The target, from Hyalangium, is an N,N-dimethylformamidase beta subunit family domain-containing protein, or possibly one domain of it: MRFVSAPEPRAREASLQGDPSWRKGRPASPGELHVSSSTQAARPGEHISVEVSARESAVVRAEVFRLGVYGGSGAAKVWSSEPITVSAQARCARAACPARQSFSFEISRDWEPGLYLVKVTRLDGLRSFTSLVVKERPPEEPRS

The starting binder is a nanobody, numbered sequentially along its chain: EVQLVESGGGLVQAGGSLRLSCVASGIDFNLDFMAWYRQPPGNERDWVATIVKENTAYADSVKGRFTVSRDNAKNTLYLQMNSLEPEDTATYYCWDVLRDIWGQGTLVTVSS

The two are predicted to dock like this:
Amino acid sequence: MRFVSAPEPRAREASLQGDPSWRKGRPASPGELHVSSSTQAARPGEHISVEVSARESAVVRAEVFRLGVYGGSGAAKVWSSEPITVSAQARCARAACPARQSFSFEISRDWEPGLYLVKVTRLDGLRSFTSLVVKERPPEEPRS
Amino acid sequence: EVQLVESGGGLVQAGGSLRLSCVASGIDFNLDFMAWYRQPPGNERDWVATIVKENTAYADSVKGRFTVSRDNAKNTLYLQMNSLEPEDTATYYCWDVLRDIWGQGTLVTVSS
């Protein structure tokens, strides 16, 4: 019995440690703190631009987690930022607001496909998030 | 108090379909970040599907066969399961990800 469930390959399982901190923080109300990414889906090797909009200027930290079981933690952290200063943004009353980037990150080749959470936390604990689907790495293809 | 109650499980032959429901109860409830997990007999709980606002994601083993959806007017999360296989036999749980609330589960048995 125990031998059938022998330890999983260390390289695949041990590369991501579960991190329950993704749940922490107070959820932002509409307009207090908002996070959006340049795309909703991407592949390893792509860079993701993230915009953070805030009612008032603030300092935030950003973290990216892969959602899963992870021994009950629910996610594993795959990336984090240095502190980021975000400026208050005037409400955009017309069509699309101009795009802007508050920070960016690269989807590493080591990131498994799945659902990811991009979490932004203000220093006082207010948090907001967006999600991102990471797709399979493209298969090796001959050049056309 | 917020509670999640799954229903719609049962015995079905391989190739069949089932629709699971997860009804949320409590004060005004938003199902913006919900997931389905399953626990096969004698195994760990595995991720099945997640819905965040308009975005969905699925485990490779169920992609193309299962569809997660929600009806906020009814405070209900759904999992439509088509082309069921014996390997889909498990207790299915819904999870309110941000509140960290699990339902009690509904058993799905797929016979060969």

The site centers on target strands bearing Leu67, Val69, Leu115, Leu117, Phe129, Ser131 and Val133, a largely hydrophobic surface. A helix contributes Trp22 and Arg23, and loops supply Arg12, Glu13, Gln40, Gly72 and Lys135. All structures and outcomes here come from computation, not from measured affinities. Each candidate carries mutations in the binder and is compared with the working design, the best so far.

What happens if F33I, N55I and A57S are made together? The binder's Phe33, in CDR1, rests on the target's Leu117, while in CDR2 Asn55 hydrogen-bonds to Gln40 and Ala57 grazes Val133. The combination is predicted to diminish binding. No reliable pose emerges, so we cannot tell whether the lost ring, the lost amide or the added hydroxyl matters most.

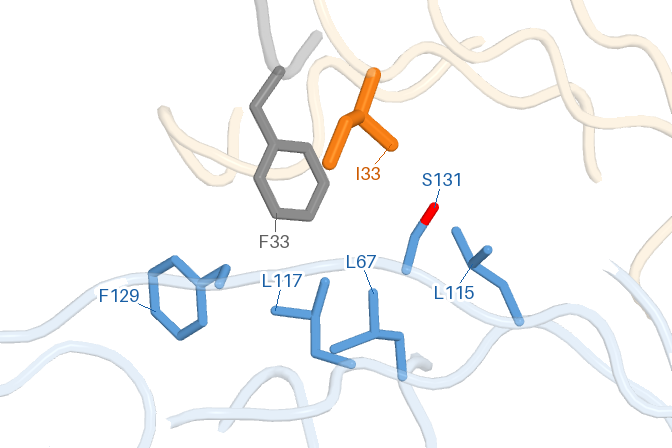
F33I near target Leu115, Leu117 and Phe129, with the old side chain gray, the new one orange and target residues blue. These views use one predicted model apiece and draw its polar contacts as dashes; the text goes by what most predictions agree on, which may be fewer bonds.

How about V97A, which trims a CDR3 valine that only brushes the target's Trp22 and Arg23? It is predicted to be harmless, with no real gain. The nanobody adopts a different pose, with Ala97 against the target's Leu67 and Leu115, so new contacts may simply offset old ones. We keep the starting design.

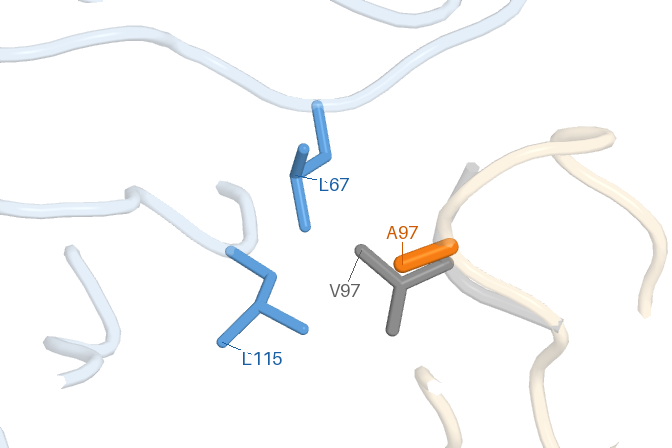
V97A with target Leu67 and Leu115.

Can F33Y add a hydroxyl to the ring that lies on the target's Leu117? The prediction is that this is harmful, and the complex can no longer be modelled with confidence. A polar group may be costly to bury on so hydrophobic a patch.

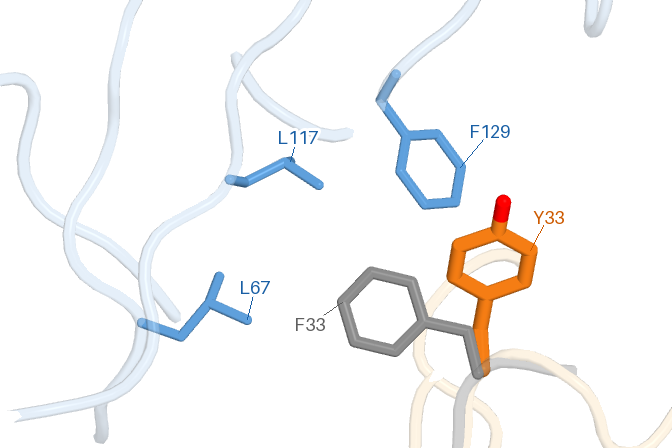
F33Y with target Leu67, Leu117 and Phe129.

What does N55I do alone, replacing the amide that hydrogen-bonds to the target's Gln40? It is predicted to diminish binding, and the pose becomes uncertain. Isoleucine's side chain cannot make that bond, which is a plausible cause, though its branched shape could also disturb CDR2.

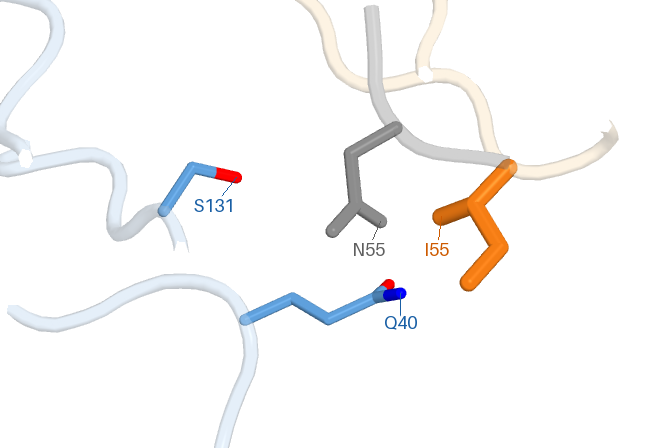
N55I with target Gln40 and Ser131.

Is there room for the larger side chains of T50H, V97L and L98F? Thr50, in CDR2, meets the target's Leu115, while in CDR3 Val97 skims Trp22 and Arg23 and Leu98 leans on Phe129. Together these mutations are predicted to be harmful. Crowding is conceivable, but without a dependable pose we cannot locate it.

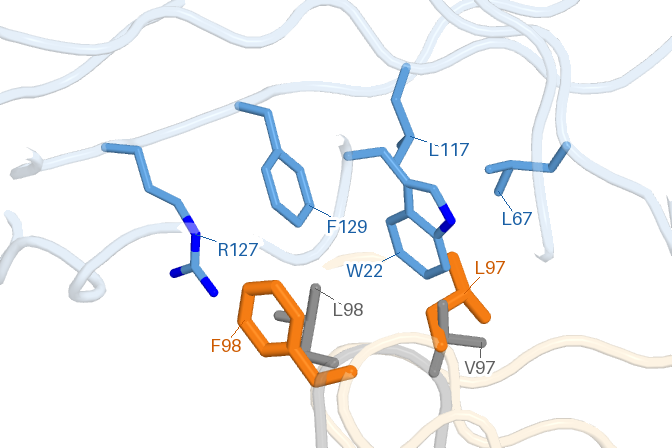
V97L and L98F near target Trp22, Leu117 and Phe129.

And if we combine F33L, N55Y and V97S? These replace the ring on the target's Leu117, the amide bonded to Gln40 and the valine just reaching Trp22 and Arg23. Binding is predicted to diminish, with no convincing placement of the nanobody. Two established contacts are altered at once, and either could contribute.

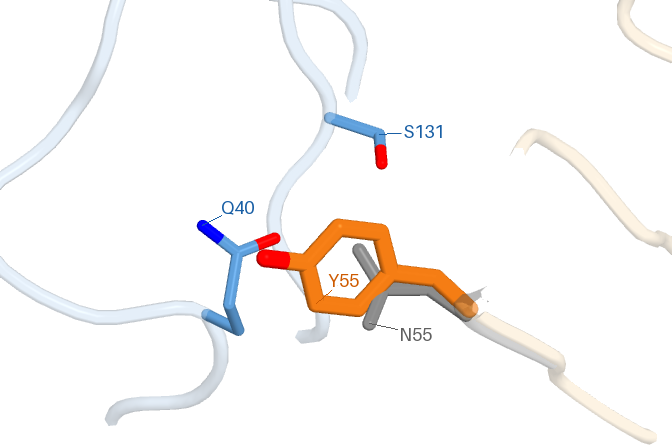
N55Y with target Gln40 and Ser131.

What of W95F with D100H, both in CDR3? Trp95 lies against the target's Trp22, and Asp100 both touches Arg23 and forms a salt bridge with it. The pair is predicted to be harmful, leaving the pose in doubt. A smaller ring and the loss of a negative charge are both possible causes, and this candidate cannot separate them.

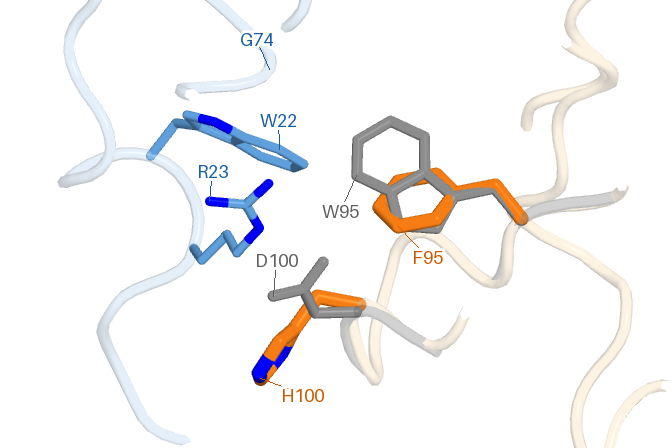
D100H and W95F with target Trp22, Arg23 and Gly74.

Suppose A57F puts a ring where a methyl group scarcely reaches the target's Val133? Predicted binding is essentially unchanged. The pose shifts, Phe57 meets the target's Gln40 and Val133, and the binder's framework Trp47 settles onto Leu115 and Val133. However, the binder's Glu44 comes close to the target's Glu13, and repulsion may cancel the added packing. The starting design remains the working design.

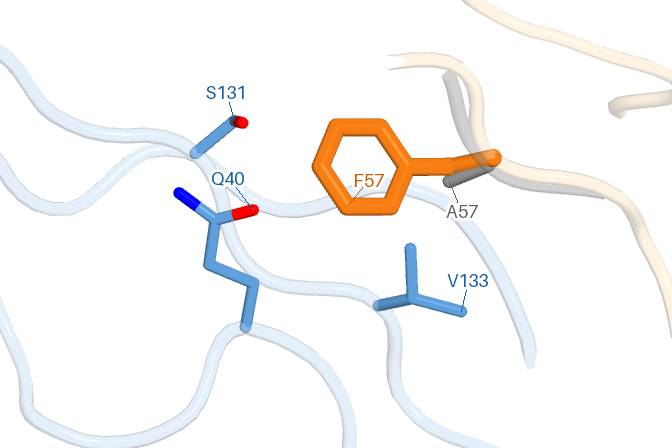
A57F with target Gln40, Ser131 and Val133.

Would F29Y and V52I make a difference? Phe29, in CDR1, has no consistent target contact, and Val52, in CDR2, lightly touches the target's Leu115 and Ser131. These conservative mutations are predicted to diminish binding, and no trustworthy pose results. The original contacts are too sparse to explain why.

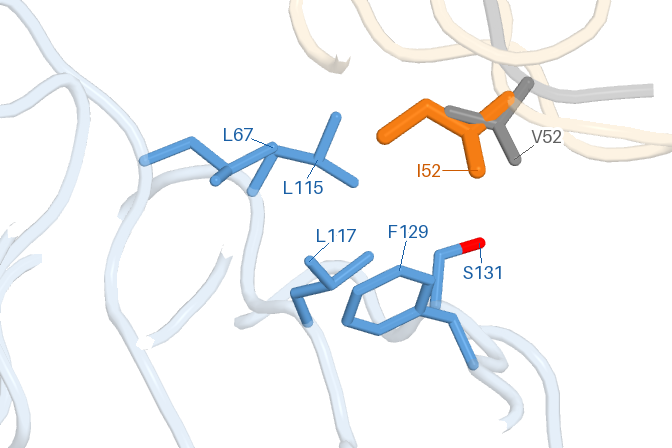
V52I near target Leu115, Phe129 and Ser131.

How does A57L fare, at the alanine that grazes the target's Val133? It is predicted to boost binding and becomes the working design. Leu57 nestles against the target's Gln40 and Val133 in a shifted pose. The binder's Trp47 gains Leu115, and its Glu44 now touches the target's Glu13 and hydrogen-bonds to that residue's backbone. Phenylalanine reaches the same partners from position 57 without benefit, so leucine's advantage probably lies in its shape and the pose it permits.

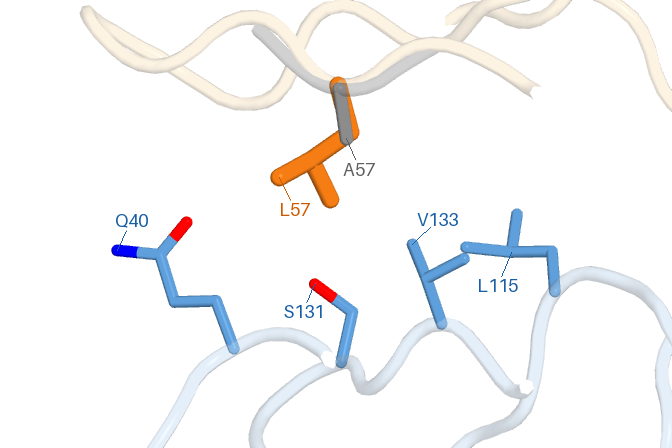
A57L with target Gln40, Leu115 and Val133.

From this design, what follows from the polar substitutions L57K, V97R and L98N? Leu57 contacts the target's Gln40 and Val133, Val97 now rests on Trp22, and Leu98 sits on Phe129. The set is predicted to be very harmful, and no credible pose is found. Putting charges and an amide into hydrophobic contacts likely costs both packing and hydration, though the individual shares are unknown.

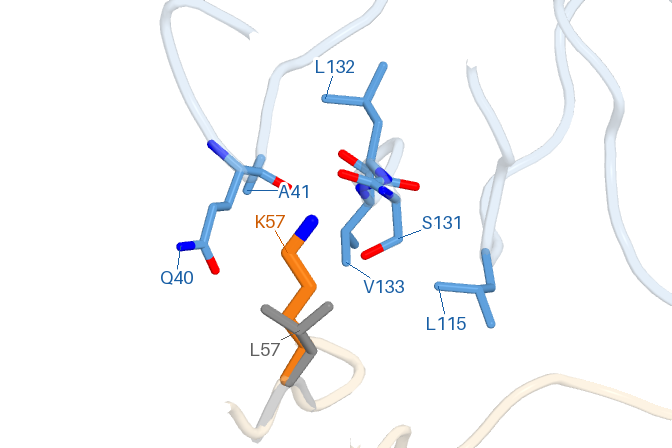
L57K near target Gln40, Leu115 and Val133.

What about T50I, L57N and V97W? Thr50 touches the target's Leu115, Leu57 covers Gln40 and Val133, and Val97 adjoins Trp22. This candidate is predicted to diminish binding sharply, and its placement is unresolved. Asparagine gives up leucine's hydrophobic surface, but the extra bulk at the other two positions could matter as well.

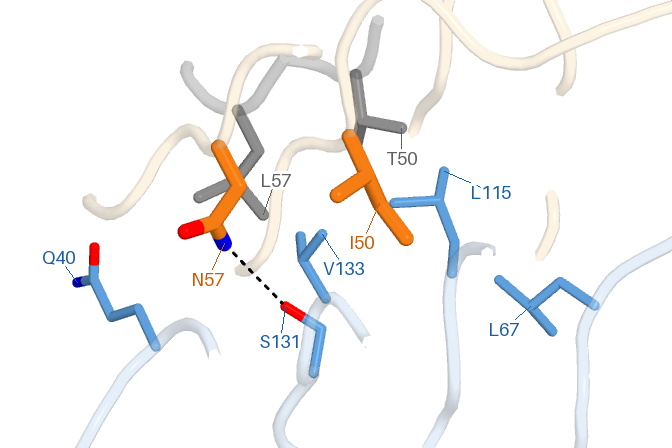
L57N and T50I near target Gln40, Leu115 and Val133.

Where do F29S, R99L and D100N take us? Neither Phe29 nor CDR3's Arg99 holds a lasting target contact, whereas Asp100 has its salt bridge to the target's Arg23. A large boost in binding is predicted, and all three enter the working design. Asn100 lies against the target's Trp22 and Arg23 and hydrogen-bonds to the backbone of Gly72. Leu99 brushes Arg23, Ser29 still has no steady partner, and the binder's Asp46 gains a salt bridge to the target's Arg12.

Unlike a carboxylate, an amide can donate a hydrogen bond, which may suit this spot. Removing Arg99 may also ease repulsion near the target's Arg23. Credit belongs to the group, but the original salt bridge is evidently dispensable in this model.

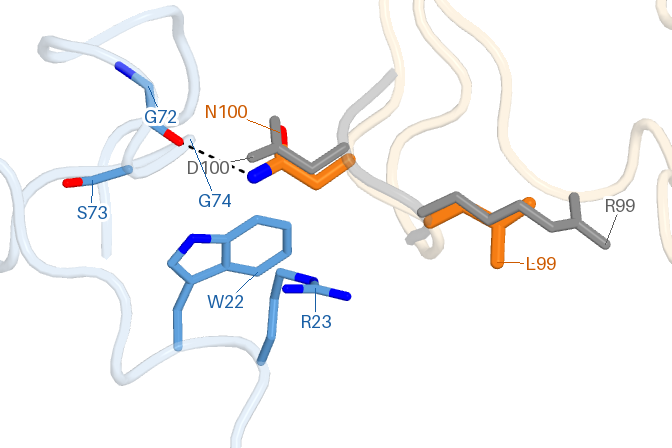
D100N and R99L near target Trp22, Arg23 and Gly72.

Now what if F33W enlarges the ring on the target's Leu117, while N100D returns a charge to the residue touching Trp22 and Arg23 and bonded to Gly72? The pair is predicted to be strongly harmful. Trp33 spreads across the target's Leu67, Leu117 and Ser131, and Asp100 recovers the Arg23 salt bridge. Yet the Gly72 bond and the packing at position 100 disappear, as does the bridge from the binder's Asp46 to Arg12. Those losses may outweigh the gains, or tryptophan may fit poorly despite its wider reach.

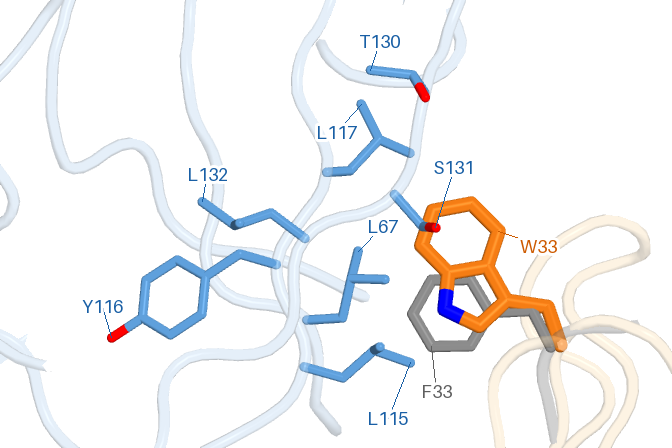
F33W near target Leu67, Leu117 and Ser131.

Does N55Y alone matter, now that Asn55 makes only glancing contact with the target's Gln40? It is predicted to diminish binding greatly, with no dependable pose. So faint a contact hardly explains this. Since isoleucine is also unfavorable here, asparagine may help shape CDR2, or the space may not accept bulkier groups.

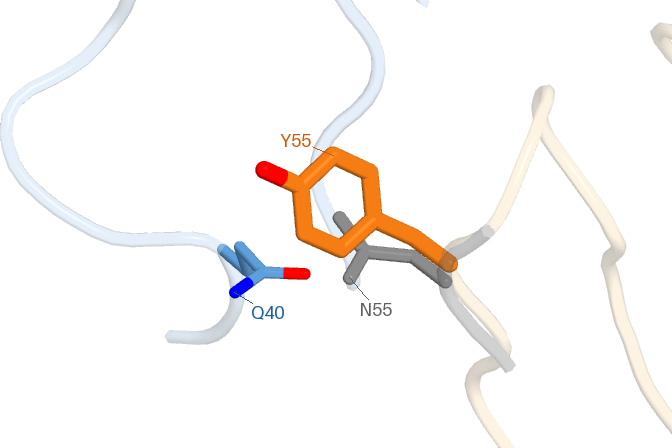
N55Y with target Gln40.

What comes of V52L with L99P? Val52 just reaches the target's Ser131, and Leu99 is in slight contact with Arg23. The pair is predicted to be very helpful, and both mutations are carried forward. Leu52 extends to the target's Phe129, and the backbone of Pro99 hydrogen-bonds to Arg23. Leucine's extra length plausibly adds hydrophobic packing, while proline may hold CDR3 so that its carbonyl faces the target. Neither mutation is tested alone.

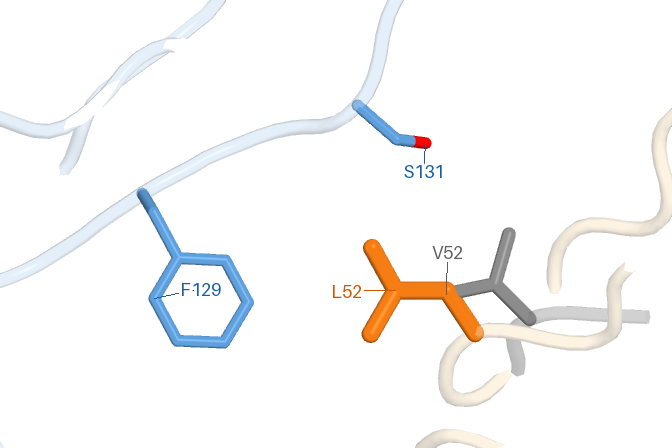
V52L with target Phe129 and Ser131.

Can we move the aromatic ring from one loop to another with F33I and L98Y? Phe33 now spans the target's Leu117 and Phe129, while Leu98 touches Phe129 and bonds to Arg23 through its backbone. Here the prediction is greatly diminished binding. Tyr98 keeps both interactions and adds the target's Arg127, but Ile33 loses Leu117. The binder's framework also suffers, as Tyr37 loses its packing against Gly68, Trp102 leaves Val69 and Asp60 loses a salt bridge to Lys135. A local mismatch may be loosening the whole interface.

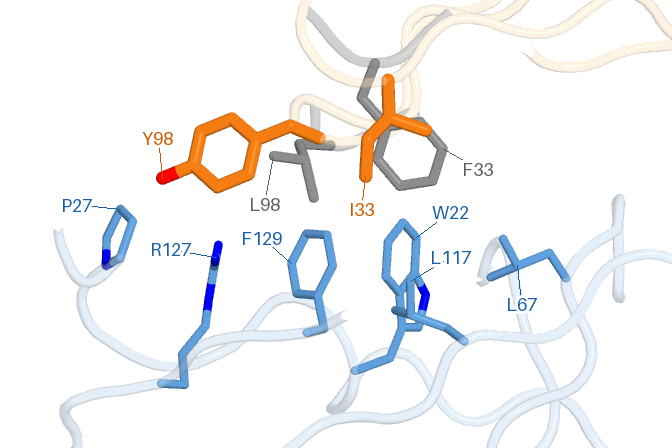
L98Y and F33I near target Leu117, Arg127 and Phe129.

How would T50F, W95T and V97M redistribute the packing? Thr50 meets the target's Leu115, Trp95 contacts Trp22, Leu67 and Gly74, and Val97 touches Trp22. The mutations are predicted to be very harmful, so the working design stands. In a shifted pose, Phe50 reaches the target's Leu67 and Leu115, Met97 touches Leu67 and makes a backbone hydrogen bond to Arg23, and Leu98 picks up Trp22. Thr95, though, has no stable partner, and the binder's Tyr37 and Glu44 lose contacts with the target's Gly68, Ala11 and Arg12. The missing tryptophan is a likely contributor, although it is not isolated.

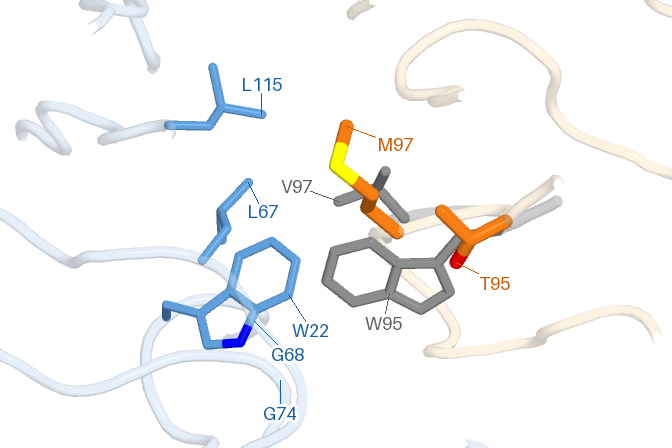
V97M and W95T near target Trp22, Leu67 and Gly74.

The best design overall carries F29S, V52L, A57L, R99P and D100N. It has a confidently modelled interface and is predicted to bind far better than the start: EVQLVESGGGLVQAGGSLRLSCVASGIDSNLDFMAWYRQPPGNERDWVATILKENTLYADSVKGRFTVSRDNAKNTLYLQMNSLEPEDTATYYCWDVLPNIWGQGTLVTVSS

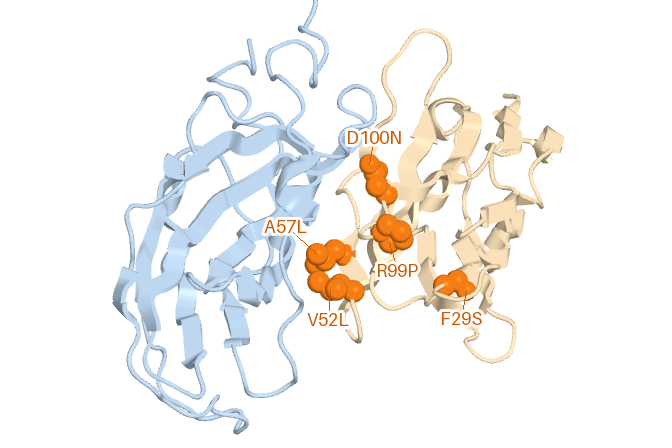
The final complex, with the target pale blue, the binder pale orange and side chains that differ from the start as orange spheres.

What, then, does this target want? The predictions favor well-fitted hydrophobic side chains across its strands: the binder's Phe33 on Leu117 and Phe129, leucines at 52 and 98 on Phe129, and Leu57 against Gln40 and Val133, with the compact Thr50 on Leu115. At the target's helix, they favor Trp95 and Val97 beside Trp22, backbone bonds from Leu98 and Pro99 to Arg23, and a neutral Asn100 that reaches Gly72. The binder's framework completes the modelled interface, with Trp47 on Leu115 and Val133, Tyr37 on Gly68, Arg45 and Trp102 on Val69, Glu44 along the Ala11 to Glu13 loop, and Asp60 paired with Lys135.

The clearest predicted warnings are against tyrosine at binder position 33 and isoleucine or tyrosine in place of Asn55. Combined mutations also argue, less directly, against polar residues at 57, a smaller side chain at 95 and extra bulk at 50 or 98. Above all, the predictions favor keeping the surrounding interface seated over gaining one more local contact or salt bridge.